Designing a minibinder for polynucleotide kinase

The target is polynucleotide kinase, possibly just one domain of the enzyme, and the binder is an 82-residue miniprotein.

Target sequence: MSLPDIVLCDIDGTLAHMTTRQRFGKLAPYAWKFVGEDELDLTVYGLLCDLRTPVVLMSGRDDVCRPETEAWLTKNGVEYEFLLMRPAGDTRKDSVIKRELYEQHVKGKYNVRLVLDDRNQVVDMWRNELGLRCLQVAEGDF

Starting binder: FVLSEEIKRVLRKFYKKFIKVYKNVAEFYRKKLAKLGGEEREALARRGAEHLRLVVRRHINKSLRYIHKNNPEFARKPPWVG

Co-folded model of the target and the binder:
């Protein structure tokens, strides 16, 4: 039997954009209490709607902000199967974290039809280390 | 085509959830629009309309996908004929 299809989708820089959190400057990515102020990317949301494939979200956000992230997703009408996040307090590179989350929760259980991500290091990991088809949705040299 | 009571029950759950989401997104935009005027109001109104249209489209796509996967009458039939 074939594995069920999913789309893997990143959050920061892909589905969500910091707007008012930018007021925190260098600390904006860590202003986790305020992720609920982020703006939904309607282009990416539209892609998810039109792919007609179940979505699994894969985020480098620290798991401490899972409640705020899930509330934001619900508020904006984003449907997903489950949300995978960086283990609380784990400071390793996004590519390392996301590869491990893939291996633990996705590999062998789902057929990944497509990955949406923006960050170069992670896109390189998806494409070159795991051989997955990845759409880089925006410039992501960071 | 005929839908089983089990499929109808699931679709009713999808619809109830969709209505809640639609109302919440619509209320969010209504509140923000009340504070704006001019070009900012127009731009936000267009964004809100697009967002709501996508909420509707996602509901429709989800419901149709569920029907096509779970209705025995579609197991050997094409969804439509041109």
């Amino acid at each position: 039997m074939s594995l069920p299809d999913i789309v893997l989708c990143d959050i920061d820089g892909t589905l969500a954009h910091m707007t008012t959190r930018q007021r925190f400057g260098k600390l904006a990515p860590y202003a986790w209490k305020f992720v609920g102020e982020d703006e939904l990317d309607l282009t990416v949301y539209g892609l998810l709607c039109d792919l007609r494939t179940p979505v699994v979200l894969m985020s480098g956000r620290d798991d401490v902000c899972r409640p705020e992230t899930e509330a934001w997703l619900t508020k904006n009408g984003v449907e997903y199967e489950f949300l995978l996040m960086r283990p609380a307090g784990d400071t390793r590179k996004d590519s390392v974290i996301k590869r491990e989350l893939y291996e633990q929760h996705v590999k062998g259980k789902y057929n990944v039809r497509l990955v949406l991500d923006d960050r170069n290091q992670v896109v390189d990991m998806w494409r070159n280390e795991l051989g997955l088809r990845c759409l880089q949705v925006a410039e992501g040299d960071f | 085509f005929v839908l089983s009571e089990e499929i109808k029950r699931v679709l009713r759950k999808f619809y109830k959830k969709f209505i809640k989401v639609y109302k919440n997104v619509a209320e969010f935009y209504r509140k923000k629009l009340a504070k704006l005027g001019g070009e900012e109001r127009e731009a936000l109104a267009r964004r809100g309309a697009e967002h709501l249209r996508l909420v509707v489209r996602r509901h429709i796509n989800k419901s149709l996908r569920y029907i096509h996967k779970n209705n025995p009458e579609f197991a050997r039939k094409p969804p439509w004929v041109g």

The site on the target combines the helical residues L42, Y45, G46, L48, C49, D50, K75 and N76 with the loop residues E39, L40, L51, R52, G77 and E79. The starting binder meets it mainly with its second helix, while binder V25 reaches target N76 from the first.

Every structure and every effect on binding here is a computed estimate, and none has been measured. Each trial mutates the parent, meaning the best design so far, and is compared with it. Mutations always refer to the binder.

Trial 1. V25->F + N61->S gives a large predicted loss. In the parent, V25 rests against target N76, and N61, on the second helix, hydrogen bonds to target R52 and the C49 backbone. The variant has no reliable placement on the target. Phenylalanine may be too bulky or serine too short, but the pair does not tell us which.

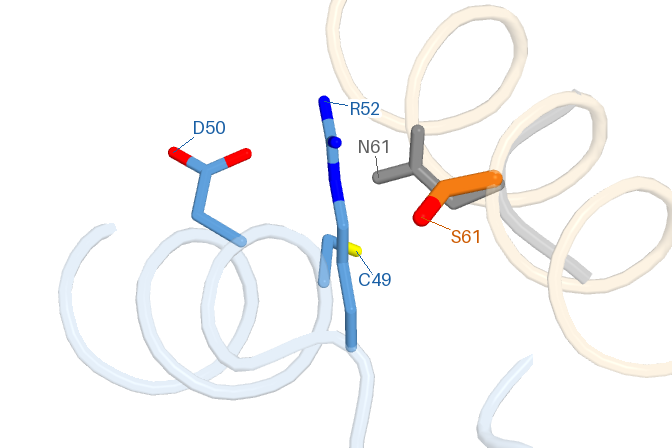
N61->S overlaid on the parent's pose near target C49, D50 and R52, with the old side chain gray, the new one orange and the target's residues blue. In every panel, a dashed line is a polar contact in that particular model; a bond that most other predictions lack is treated as absent in the text.

Trial 2. R47->N + L54->F ranks far lower, and the complex is no longer predicted with confidence. Both positions are on the second helix. R47 forms a salt bridge with target E39 and a hydrogen bond to the L40 backbone, while L54 lies against target L42, Y45 and G46. Asparagine lacks arginine's charge and reach, and phenylalanine may crowd the space leucine fills.

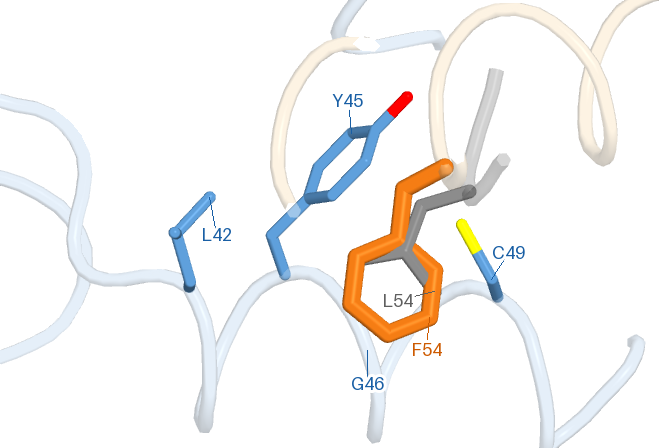
L54->F beside target L42, Y45, G46 and C49.

Trial 3. With E50->R + L54->R, the predicted loss is again large. Binder E50 sits a helical turn from L54, and both touch target L42. The variant finds no dependable pose. Putting a charge into the largely nonpolar patch under position 54 is a plausible cause, though the charge reversal at 50 could contribute.

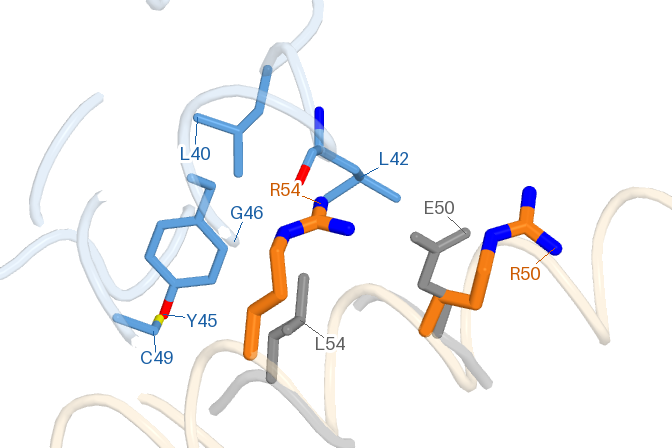
E50->R + L54->R overlaid on the parent's pose near target L40, L42, Y45, G46 and C49.

Trial 4. R47->A + L54->N falls far below the parent in the ranking. Alanine cannot make the salt bridge to target E39, and asparagine offers a polar amide where leucine offers hydrocarbon. The binder's position becomes too uncertain to read contacts from, and either mutation could be responsible.

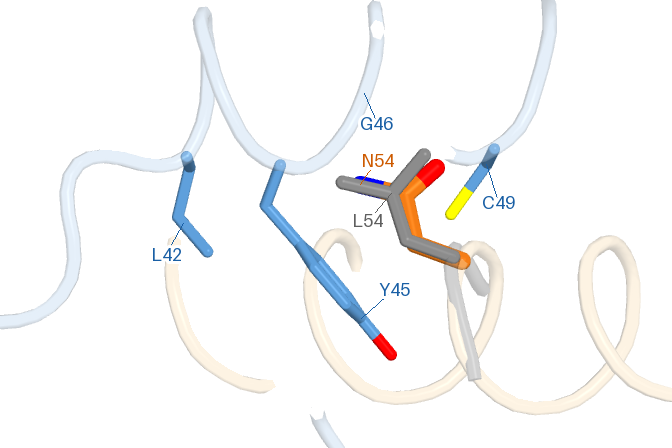
L54->N overlaid on the parent's pose near target L42, Y45, G46 and C49.

Trial 5. N61->R + K62->E, at neighboring positions on the second helix, ranks lower. R61 gains a salt bridge to target D50, but gives up asparagine's hydrogen bonds and brings a positive charge near target R52. E62 replaces a salt bridge to target E79 with a meeting of negative charges. Binder K17 now pairs with E79, yet the repulsions and lost bonds apparently outweigh the gains.

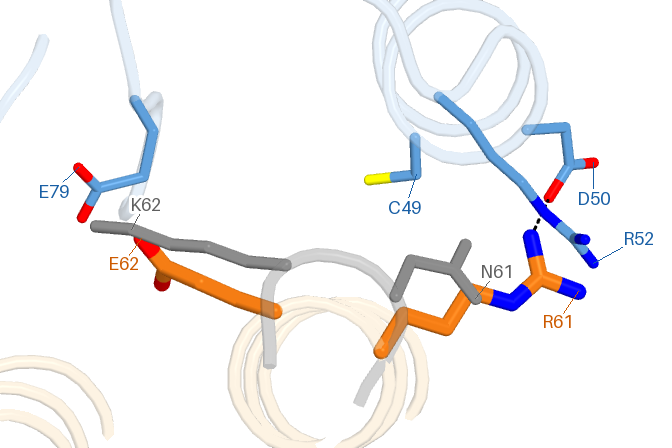
N61->R + K62->E with target C49, D50, R52 and E79.

Trial 6. V25->H + N61->D brings a large predicted loss and no trustworthy pose. Histidine is larger and more polar than the valine beside target N76. Aspartate keeps asparagine's shape, but cannot donate a hydrogen bond to the target's C49 backbone and adds negative charge near D50. The effects cannot be separated.

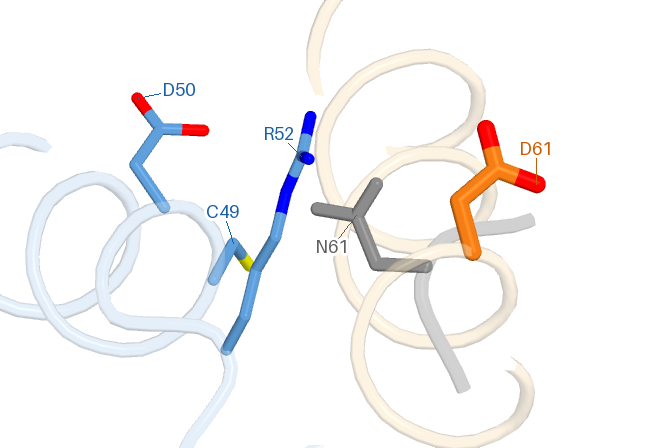
N61->D overlaid on the parent's pose near target C49, D50 and R52.

Trial 7. R65->W leaves the ranking about where it is. R65, farther along the second helix, only grazes target R52 and P54, whereas tryptophan settles against R52. Other contacts shuffle: binder H51 picks up target Y45, for example, and binder N61 trades its hydrogen bond to the C49 backbone for one to D50. The gains and losses may cancel, and the starting design remains the parent.

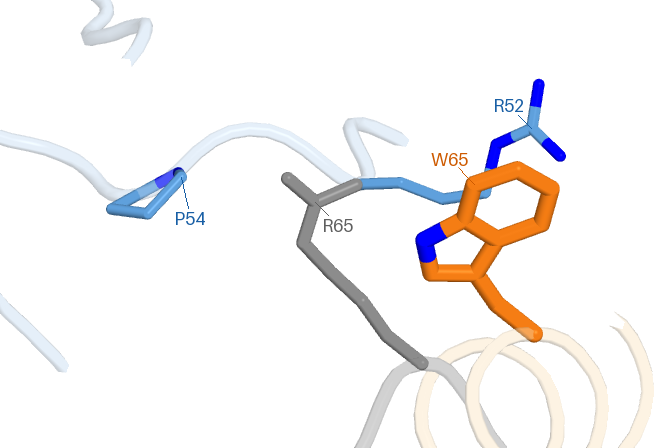
R65->W beside target R52 and P54.

Trial 8. V25->E ranks far lower. The contact with target N76 is the first helix's only steady one, and with glutamate here the prediction cannot place the binder securely. This single mutation shows that the position matters. Since the phenylalanine and histidine variants also lose, a compact nonpolar side chain seems to suit it, although those carry second mutations.

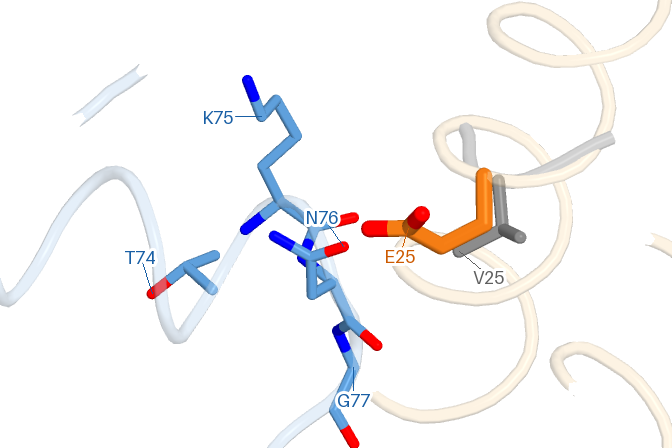
V25->E overlaid on the parent's pose near target T74, K75, N76 and G77.

Trial 9. F28->M gives a predicted gain. F28, on the first helix, has no lasting contact with the target, but methionine lies against target K75. Its flexible chain can probably follow the hydrocarbon part of the lysine better than a rigid ring can. Binder N61 also adds a hydrogen bond to target D50. This variant becomes the parent.

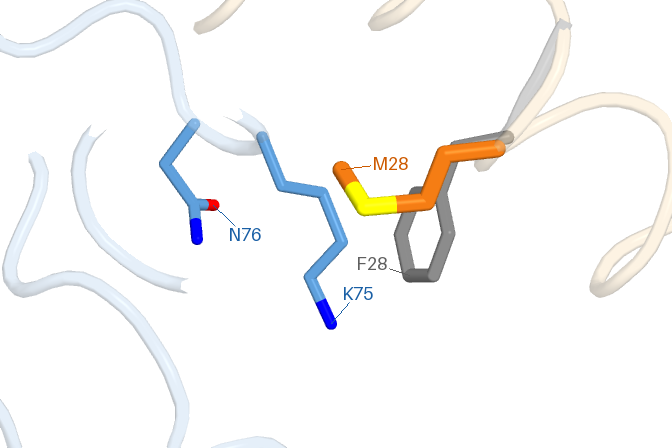
F28->M beside target K75 and N76.

Trial 10. L54->N, this time alone, produces a large predicted loss. Leucine covers target L42, Y45 and G46, while asparagine keeps only Y45. Glycine has no side chain, so it leaves a hollow on the target helix that leucine appears to fill well. A need for both nonpolar character and the right shape would fit the earlier phenylalanine and arginine variants too.

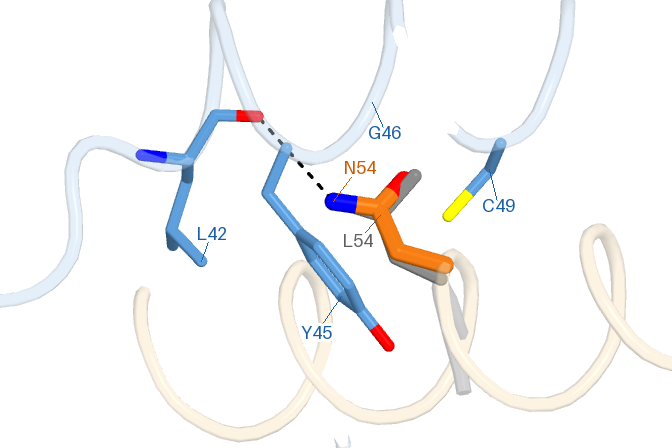
L54->N beside target L42, Y45, G46 and C49.

Trial 11. R65->W + P78->F ranks higher, and both mutations are carried into the new parent. Where R65 touches only target R52, tryptophan spreads across D50, L51 and R52. Binder R58 gains hydrogen bonds to the target backbone at L48 and L51, and binder H51 reaches target Y45. Position 78, in a binder loop, makes no steady contact before or after. The new contacts point toward tryptophan, but this pair alone cannot assign the credit.

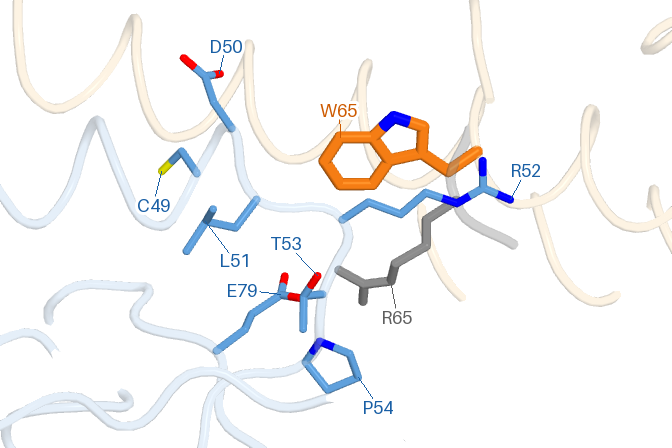
R65->W with target C49, D50, L51, R52, T53, P54 and E79.

Trial 12. H51->N + L54->S ranks far lower, with no convincing pose. In the parent, H51 on the second helix nestles among target L40, L42, Y45 and N76 and hydrogen bonds to the N76 backbone. Both replacements shrink side chains in the middle of the interface. A small polar residue at 54 is already known to be costly in the predictions, so the cost at 51 remains open.

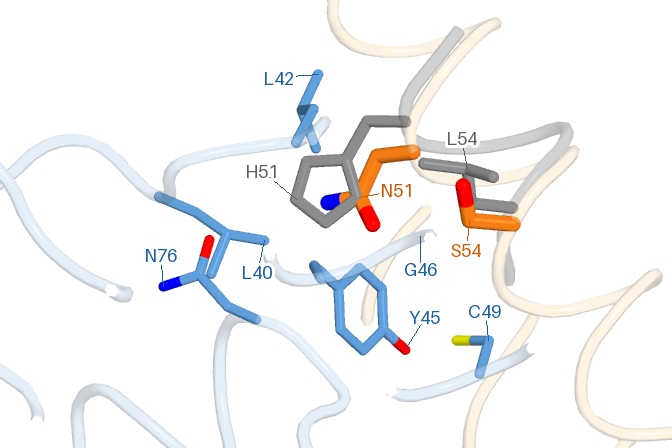
H51->N + L54->S with target L40, L42, Y45, G46, C49 and N76.

Trial 13. For R58->F, the result is a large predicted loss. R58, also on the second helix, forms a salt bridge with target E79 as well as its backbone hydrogen bonds to L48 and L51. Phenylalanine touches target Y45, L48, C49 and E79 but can make none of those polar bonds. Filling the space is apparently not enough.

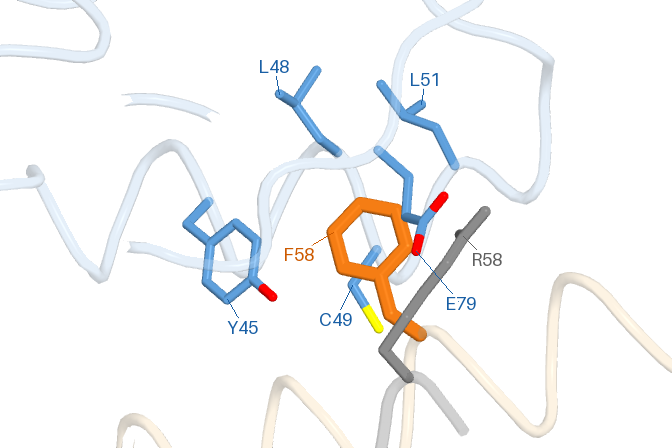
R58->F among target Y45, L48, C49, L51 and E79.

Trial 14. R58->Q ranks about level with the parent, which is kept. Glutamine gives up arginine's bonds but makes its own hydrogen bonds, to target Y45 and the backbone of G77 and E79. Binder W65 slips off target D50 and L51 here just as it does with phenylalanine, so the difference between those variants more likely lies in hydrogen bonding. A positive charge at 58 seems optional.

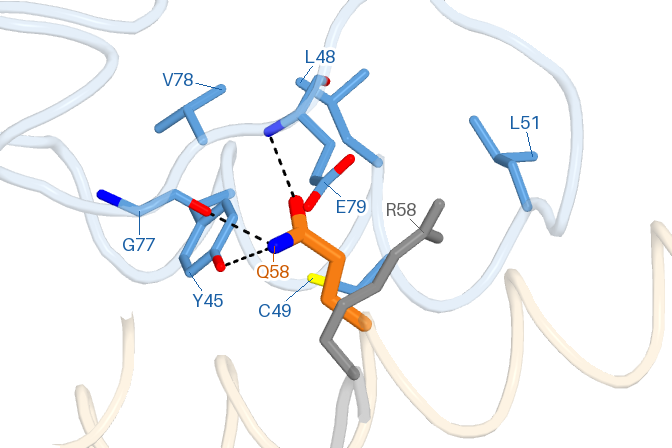
R58->Q among target Y45, L48, C49, L51, G77, V78 and E79.

Trial 15. W65->R, which restores the original residue while keeping F78, gives a predicted loss. Arginine hydrogen bonds to the target backbone at D50 and L51, but puts its charge close to target R52, and binder R58 loses its backbone bonds. This isolates a benefit from tryptophan in the current parent. Since the same swap is neutral in trial 7, its value seems to depend on the rest of the binder.

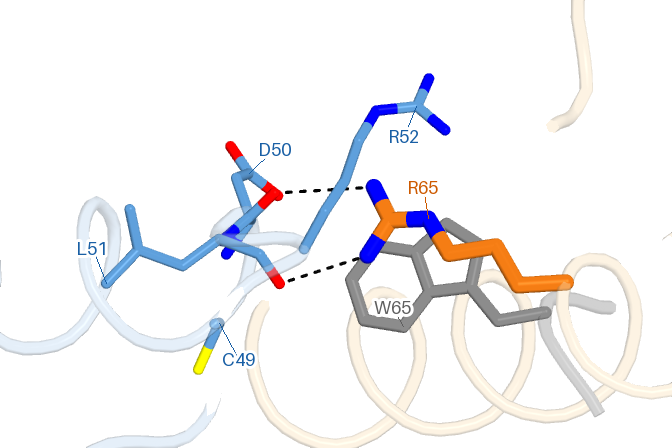
W65->R beside target C49, D50, L51 and R52.

Trial 16. R58->H + W65->R ranks far lower. Histidine hydrogen bonds to the target's C49 backbone, but the salt bridge to E79 and the bonds to L48 and L51 are gone, and R65 again sits near target R52. New backbone bonds from binder W80 and V81 to R52 do not compensate. The drop exceeds that of W65->R alone, suggesting that a short, rigid ring serves poorly at 58.

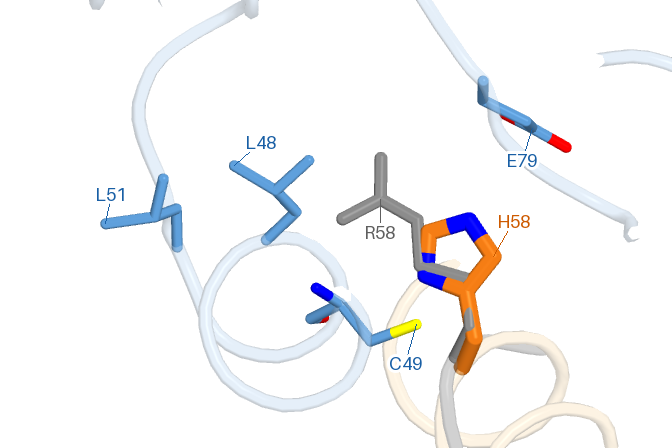
R58->H with target L48, C49, L51 and E79.

Trial 17. E50->L + R57->K makes little predicted difference, so neither is adopted. Leucine touches target L42 as glutamate does, and lysine at 57, on the same helix, preserves the salt bridge to target D50. Both positions seem to tolerate a replacement that does the same job.

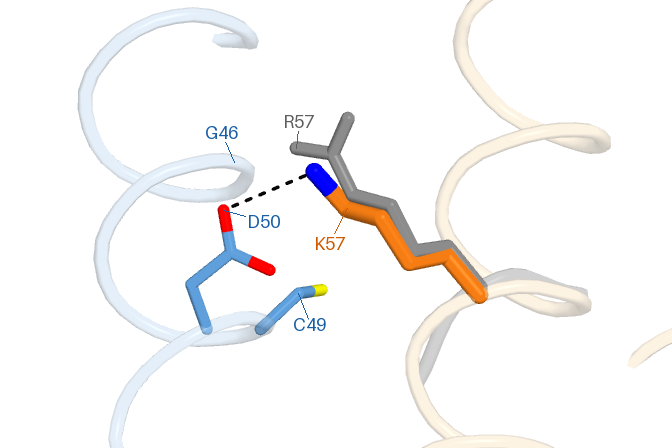
R57->K beside target G46, C49 and D50.

Trial 18. R58->E causes a large predicted loss. Glutamate still touches target C49 and E79, but it cannot donate hydrogen bonds to the backbone and presumably repels E79. Binder M28 also loses target K75, and binder N61 and W65 lose D50. The contrast with the similarly sized glutamine suggests that this spot wants a hydrogen bond donor and resists negative charge.

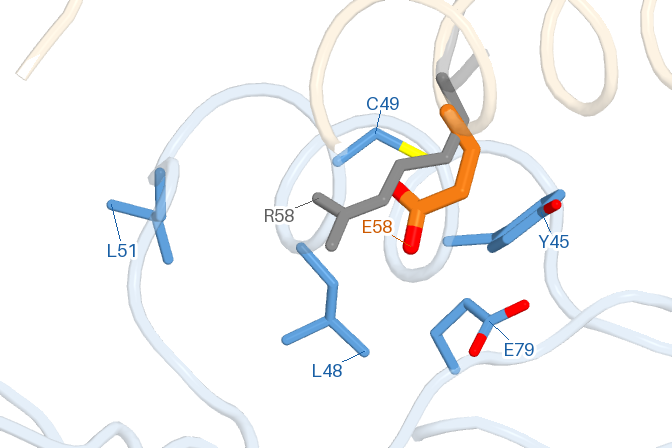
R58->E among target Y45, L48, C49, L51 and E79.

Trial 19. K69->M ranks lower. K69, on the second helix, merely brushes target R52, and methionine makes no steady contact, so local contacts do not explain the result. Farther away, the first helix gains contacts while binder R58 and N61 lose their hydrogen bonds to the target backbone, which may reflect a small shift of the whole binder.

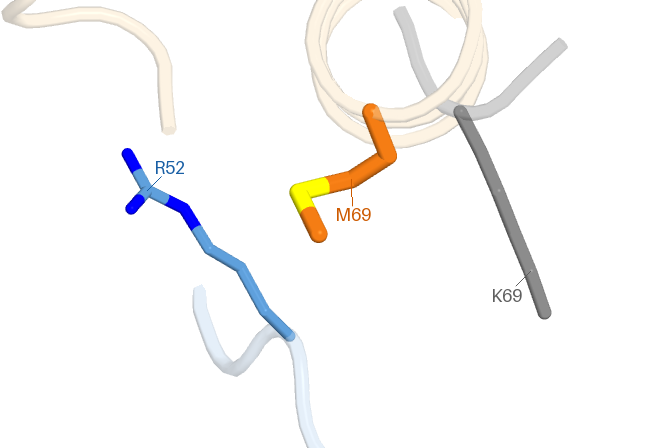
K69->M near target R52.

The best design overall comes from trial 11 and carries F28->M + R65->W + P78->F. It ranks far higher than the start, and its interface is predicted with confidence.

Final binder: FVLSEEIKRVLRKFYKKFIKVYKNVAEMYRKKLAKLGGEEREALARRGAEHLRLVVRRHINKSLWYIHKNNPEFARKFPWVG

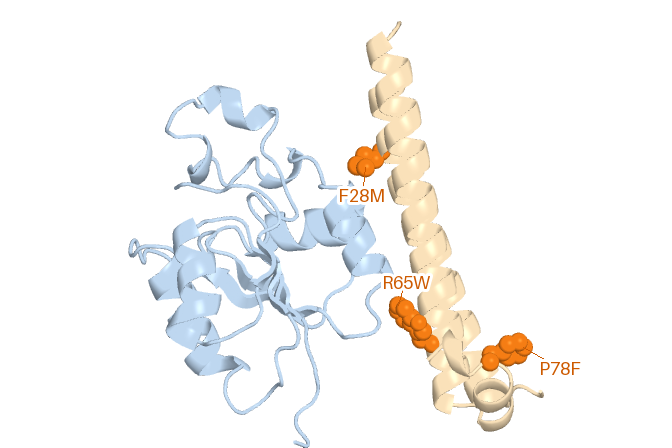
The final complex, with the target pale blue, the binder pale orange and the side chains that differ from the start as orange spheres.

The predictions favor a binder that lays a helix across the target's L42, Y45 and G46, with leucine at binder position 54 filling that patch. Position 58 needs a long, flexible hydrogen bond donor near target E79, with arginine and glutamine doing about equally well. Tryptophan at 65 covers target D50, L51 and R52 in the final design. On the first helix, compact valine at 25 suits target N76, and flexible methionine at 28 suits K75.

Binder R47, H51, N61 and K62 supply polar contacts that look worth keeping, although they are only ever mutated in pairs. Positions 50 and 57 appear more forgiving, lysine is preferred to methionine at 69, and the role of F78 is unresolved. The predictions argue against polar or oversized side chains at 54, glutamate at 25, rings or negative charge at 58, and like charges beside target R52 or E79.